# Side-chain swaps in a minibinder against a YCII-related protein

The target was a YCII-related domain-containing protein from Cyanobacteriota.

Target sequence: MPKYVMFGSYCENVLEKREPYRAEHLERLKQQKESGVLLTIGPTQDVTKIFGIYDAEDEATVRQLIESDPYWQNGIWTEYDVKAWIQVY

Starting minibinder: MPSYEELERRLEQAIEELRIAIENGNPQLVPALEETEAFYRRFRGDPGMDPEESLAVIRFANRFTP

The predicted pose of the binder on its target:
């Protein structure tokens, strides 16, 4: 399936603000990884941005996964972009 | 407020997550692991420690999760 990159931003004071949602969020990501739709994801070292790579049917599927996440719904992720990606190496 | 046992479990989990991340190619996280392990030793030596201090450390120790 096509690959998509996601690059987004965490809110300010993310470490404190995410706590009510962190367990559900991480369980969702684990399930997406196990199903193969999420290939990899992690924060930048300064914990201001999130980067992920998805293997999904289309861009709308990826956007729905992000927008259904408690981090998006509760303002932990404040913006994101998704782009179709050509993995050369 | 979380119990001492729950705080202990969460500290151990944060340490394990840091170790796995380091093994997966993030050696720059070694100082974070060392700080968390040092706090964990202090936590184990002080059963009366303020739970809020432990929560703050746990929150910071798991900062590198997505």
């Amino acid at each position: 399936m096509p690959k998509y990159v996601m690059f987004g931003s965490y809110c300010e004071n993310v470490l404190e603000k995410r706590e009510p949602y962190r367990a559900e969020h991480l369980e969702r990501l684990k399930q997406q990884k196990e199903s193969g739709v999420l290939l990899t994801i992690g924060p930048t070292q300064d914990v201001t941005k999130i980067f992920g790579i998805y293997d999904a049917e289309d861009e709308a599927t990826v956007r729905q996964l992000i927008e259904s996440d408690p981090y998006w719904q509760n303002g932990i992720w404040t913006e994101y972009d998704v782009k179709a990606w050509i993995q050369v190496y | 407020m979380p119990s001492y046992e729950e705080l202990e479990r969460r500290l151990e989990q944060a340490i394990e997550e840091l170790r796995i991340a380091i093994e997966n190619g993030n050696p720059q996280l070694v100082p974070a692991l060392e700080e968390t392990e040092a706090f964990y030793r202090r936590f184990r030596g002080d059963p009366g420690m303020d739970p809020e201090e432990s929560l703050a450390v746990i929150r910071f120790a798991n900062r590198f999760t997505p």

All structures and binding outcomes here are predictions, with no experimental measurements behind them.

## Round 1: R63->V

R63->V was flagged for a large predicted loss of affinity. Binder R63, in the loop at the C-terminus, had rested against target L15 and V47, whereas the valine variant could not be placed on the target with confidence. Arginine has a long hydrocarbon stem that can cover such nonpolar residues, and valine may have lacked the reach, though there was no reliable structure to confirm this.

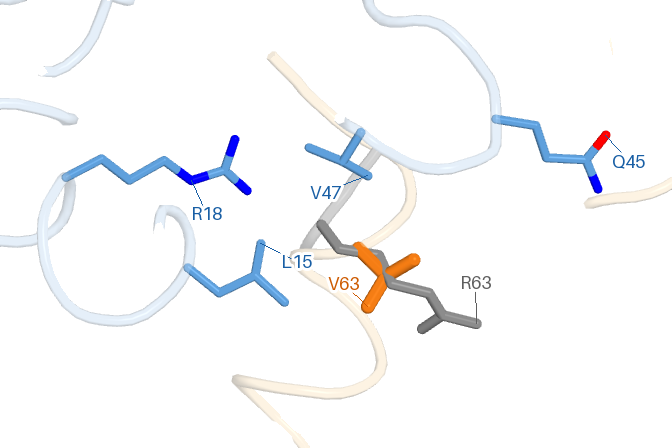
R63->V, with the old side chain in gray, the new one in orange, and target L15, R18, Q45 and V47 in blue. In every panel, a dashed line is a polar contact in that particular model; some don't hold up in repeat predictions, and the text doesn't count them.

## Round 2: R63->Y

The R63->Y variant of the binder was predicted to lose a great deal of affinity. Again no dependable binding geometry emerged. Tyrosine is large and could in principle have covered target L15 and V47, so size alone seemed insufficient. Arginine's flexibility or charge may also have mattered.

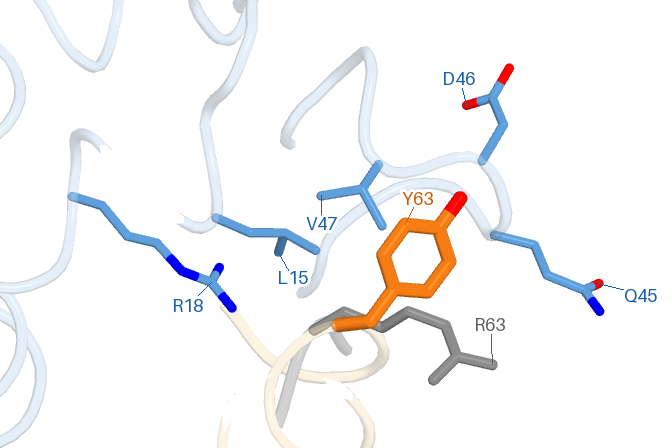
R63->Y, shown with target L15, R18, Q45, D46 and V47.

## Round 3: R59->W

Against the target, the R59->W form was predicted to perform far worse than the parent sequence. Binder R59, on helix 3, had lain across L15, E16 and E19 on a target helix. With tryptophan, the arrangement of the complex became uncertain. One possible reason is that a broad, rigid ring could not settle where a flexible chain had fitted.

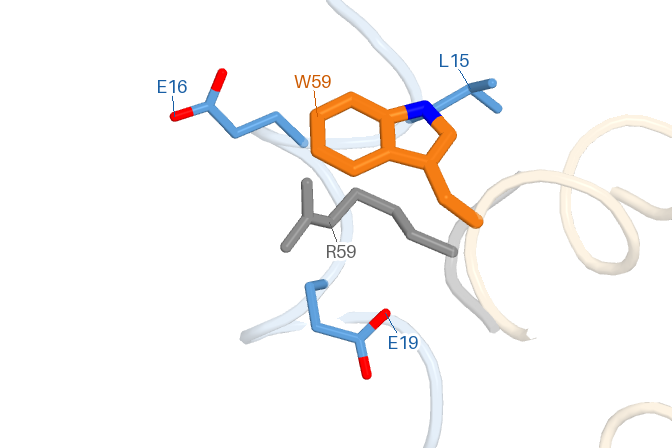
R59->W, shown with target L15, E16 and E19.

## Round 4: N62->Y

Computed against the parent sequence, N62->Y came out negative for binding. Binder N62, on helix 3, had touched target R22 and formed both backbone and side-chain hydrogen bonds with target R18. Tyrosine kept the backbone bond and the R22 contact but dropped the side-chain bond.

Nearby, binder R59 came away from target E19, and binder R63 from target V47. The larger ring may have displaced this stretch of the binder enough to loosen its neighbors.

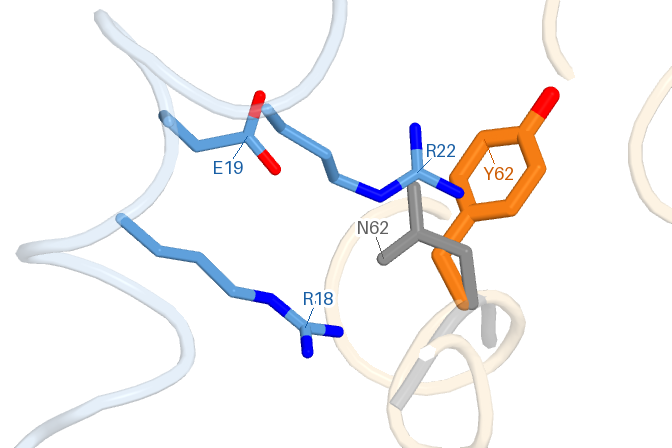
N62->Y, shown with target R18, E19 and R22.

## Round 5: P66->V

For the binder carrying P66->V, predicted association with the target was disfavored relative to the parent sequence. P66, the binder's C-terminal residue, had nestled against target L26, L29 and I41, with a backbone hydrogen bond to target H25. Valine instead touched target H25, L29 and G42, and the backbone bond moved to target R22.

Binder E17 gained contact with target L26, and binder N62 traded its side-chain bond to target R18 for one to R22. Binder R59 and F64 lost their contacts with target E19 and Q45, respectively. Proline's ring restricts the backbone, so removing it may have let the tail slip into a poorer fit.

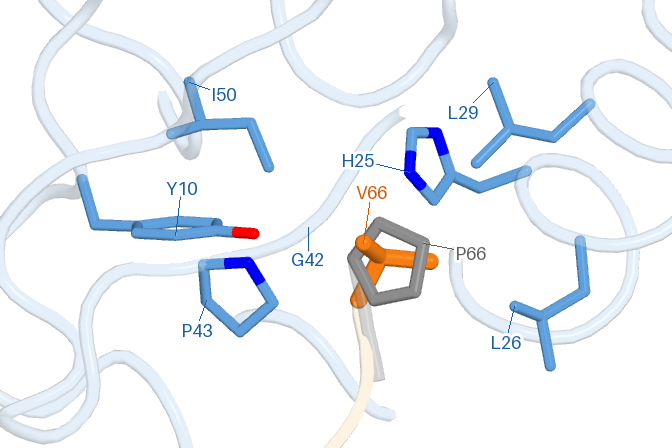
P66->V, shown with target residues including H25, L26, L29 and G42.

## Round 6: E17->D

E17->D was flagged for a predicted gain in affinity. Binder E17, on helix 1, had formed a salt bridge with target R22, while the shorter aspartate made no lasting contact with the target. Binder R59 also lost its contact with target L15, and binder N62 its side-chain hydrogen bond to target R18.

These losses did not explain the improvement, but they suggested that this salt bridge was dispensable. D17 was carried forward into the parent sequence.

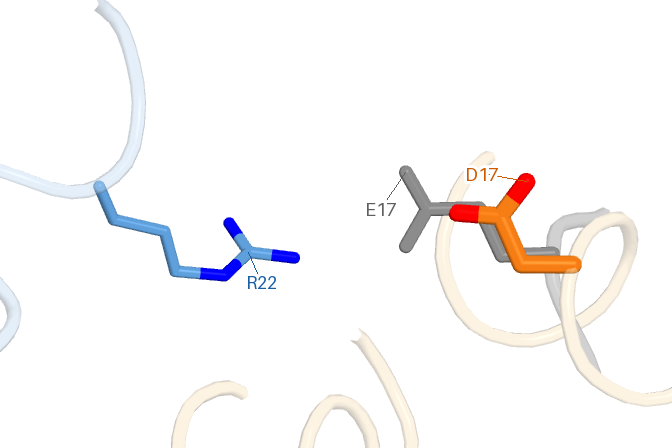
E17->D, shown with target R22.

## Round 7: R10->H

The R10->H variant suffered a large drop in modelled affinity. Binder R10, on helix 1, had formed a salt bridge with target E19 in the starting design but only grazed it in the current parent. The histidine variant had no trustworthy placement.

Histidine is shorter and mostly neutral, so it may have weakened the attraction to the target's glutamate. Still, such a faint contact hardly accounted for the size of the drop.

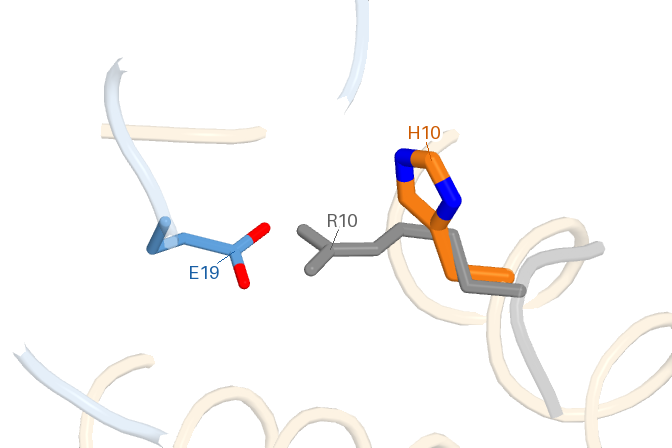
R10->H, shown with target E19.

## Round 8: R59->V

Against the target, the R59->V form was predicted to perform better than the parent sequence. Arginine at this helix 3 position had leaned on target E16 and E19, whereas valine sat against target L15 and E19. Binder N62 gained a hydrogen bond to target R22, and binder R63 lost contact with target V47.

A positive charge thus appeared unnecessary here, even beside the target's glutamates. A compact nonpolar side chain probably suited target L15 without the bulk of the tryptophan tried earlier. V59 joined D17 in the parent sequence.

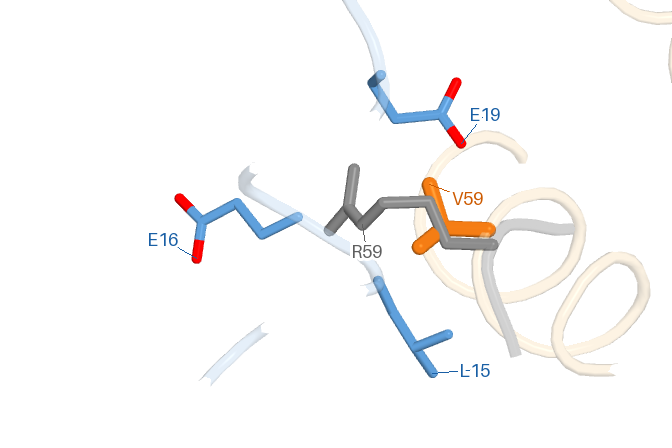
R59->V, shown with target L15, E16 and E19.

## Round 9: N62->T

Computed against the parent sequence, N62->T was strongly negative for binding. Threonine preserved the backbone hydrogen bond to target R18 and still touched target R22, but it lacked asparagine's hydrogen bond to R22.

Threonine's hydroxyl sits closer to the backbone than asparagine's amide oxygen and may have fallen short of the arginine. Its branched side chain could also have strained this end of helix 3.

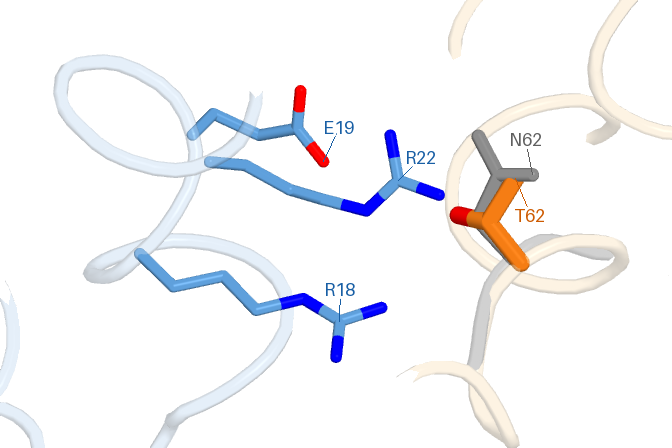
N62->T, shown with target R18, E19 and R22.

## Round 10: P66->V

For the binder carrying P66->V, now alongside D17 and V59, predicted association was heavily disfavored relative to the parent sequence. Proline had still occupied its site at target H25, L26, L29 and I41, but this time valine yielded no convincing complex. The swap had therefore lost in both backgrounds, suggesting that a nonpolar residue of similar size could not stand in for proline's shape.

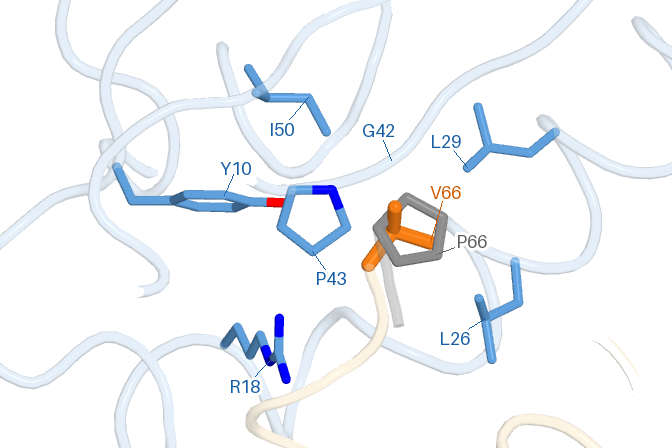
P66->V, shown with target residues including R18, L26, L29 and G42.

## Round 11: F60->R

F60->R was flagged for a steep fall in predicted affinity. Binder F60, on helix 3, had only brushed target L15, and arginine found no consistent partner on the target. Further along the chain, binder P66 lost its backbone hydrogen bond to target H25.

The phenylalanine may have supported the binder's own fold and so helped position the tail. Its direct contact with the target seemed too slight to explain the result.

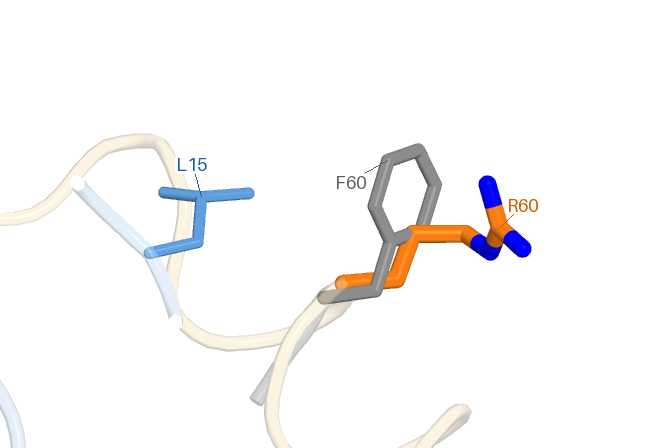
F60->R, shown with target L15.

## Round 12: P66->L

The P66->L variant was predicted to lose much of its affinity. Leucine kept proline's contacts with target L26, L29 and I41 and reached G42 and P43 as well. However, the backbone hydrogen bonding switched from target H25 to R18 and Y71.

On helix 1, binder Q13 picked up target L26, and binder D17 formed a salt bridge with target R22. Meanwhile, binder V59 lost target E19, and binder F64 lost target Q45 and V47. Fitting the larger residue probably pulled the tail out of place, at a cost the new contacts did not repay.

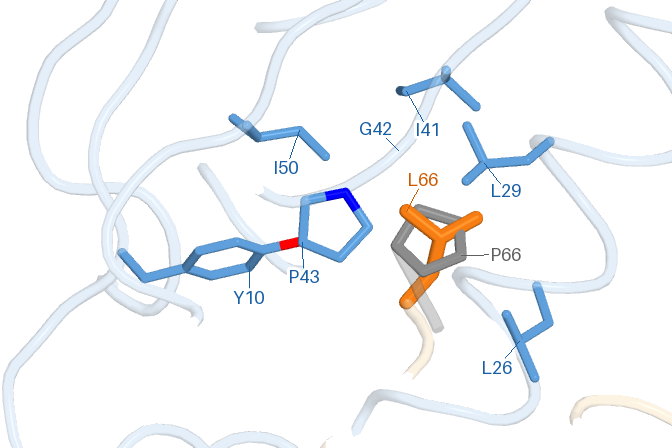
P66->L, shown with target residues including L26, L29, I41, G42 and P43.

## Round 13: R63->Q

Against the target, the R63->Q form was expected to perform far worse than the parent sequence. Binder R63 had retained its contact with target L15, and with glutamine the binder's position could not be established. Glutamine is flexible and polar, but shorter than arginine and uncharged, which pointed to length, charge or both as the missing ingredient.

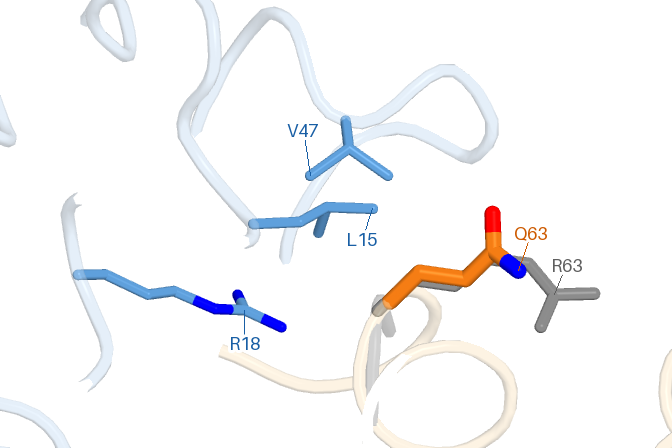
R63->Q, shown with target L15, R18 and V47.

## Round 14: N62->D

Computed against the parent sequence, N62->D was negative for binding. Aspartate kept the backbone bond to target R18 and, in place of asparagine's hydrogen bond to R22, formed salt bridges with both arginines. It also put a negative charge close to target E19.

Binder T65 lost its hydrogen bond and packing with target R22, while binder R10 moved against that arginine, bringing positive charges together. Binder Q28 gained a hydrogen bond to target Q45. The repulsions and the disturbance of T65 plausibly outweighed these gains.

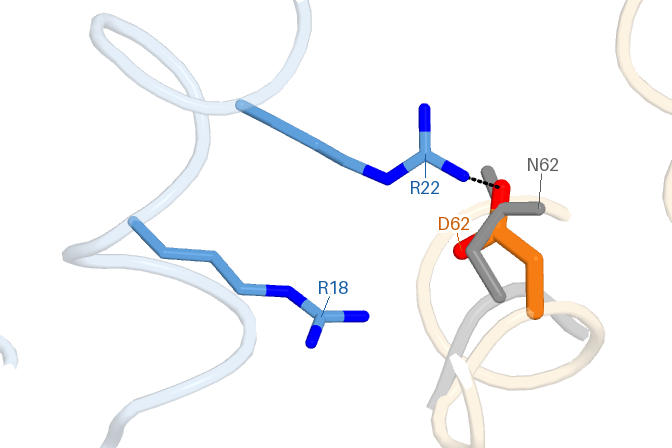
N62->D, shown with target R18 and R22.

## Round 15: P66->S

For the binder carrying P66->S, modelled association was strongly disfavored relative to the parent sequence. No well-defined bound structure was obtained. Serine is small and polar, so it probably supplied neither proline's nonpolar surface for target L26, L29 and I41 nor its backbone restraint near target H25.

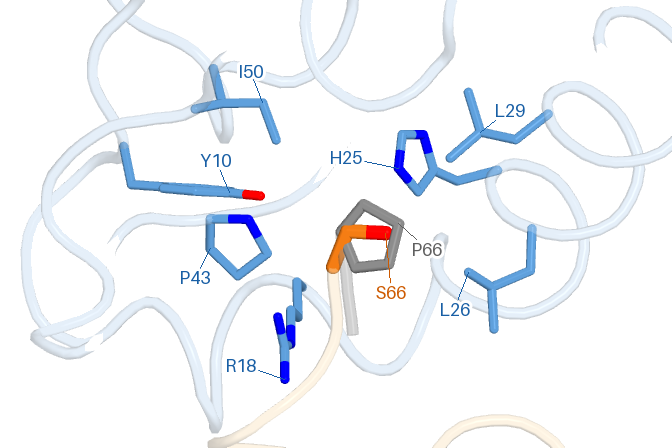
P66->S, shown with target residues including R18, H25, L26 and L29.

## Round 16: R63->L

R63->L was flagged for a large computed loss of affinity. Leucine would seem a natural partner for target L15, which binder R63 had touched, yet the variant could not be positioned reliably. Nonpolar packing alone apparently did not capture the arginine's role, and the contacts left that role unresolved.

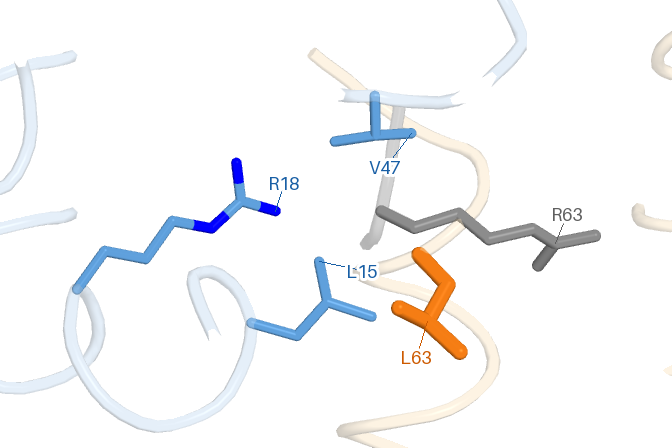
R63->L laid onto the earlier design's pose, shown with target L15, R18 and V47.

## The resulting design

The best design carried E17->D + R59->V. It was predicted to bind far better than the starting minibinder, and its interface was modelled with confidence.

Final sequence: MPSYEELERRLEQAIEDLRIAIENGNPQLVPALEETEAFYRRFRGDPGMDPEESLAVIVFANRFTP

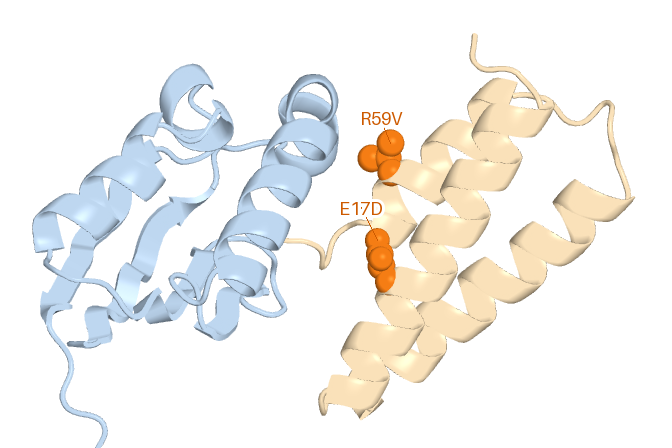
The whole final complex, with the target in pale blue, the binder in pale orange, and the side chains changed by E17->D + R59->V as orange spheres.

## What this target wants from a binder

The predictions favored an interface carried by the end of helix 3 and the tail after it. Binder N62 and T65 hydrogen-bonded to target R18 and R22, binder R63 lay against target L15, and binder F64 covered target Q45 and V47. Binder P66 met target L26, L29 and I41 while its backbone bonded to H25. F64 and T65 were never swapped, so their value rested on modelled contacts alone.

At binder position 62, the predictions favored asparagine's small, neutral amide over tyrosine, threonine or aspartate. They preferred long, positive arginine at 63 to every replacement tried, and rigid proline at 66 to valine, leucine or serine. Position 59 did best with compact, nonpolar valine and badly with bulky tryptophan. On helix 1, the predictions favored the shorter aspartate at 17 and arginine at 10, which formed a salt bridge with target E19 in the final model.

The predictions argued against disturbing the tail, replacing binder F60 with arginine, or adding a negative charge at binder position 62, beside target E19. Extra packing or salt bridges did not raise predicted affinity in the variants that lost the tail's contacts through F64 or T65.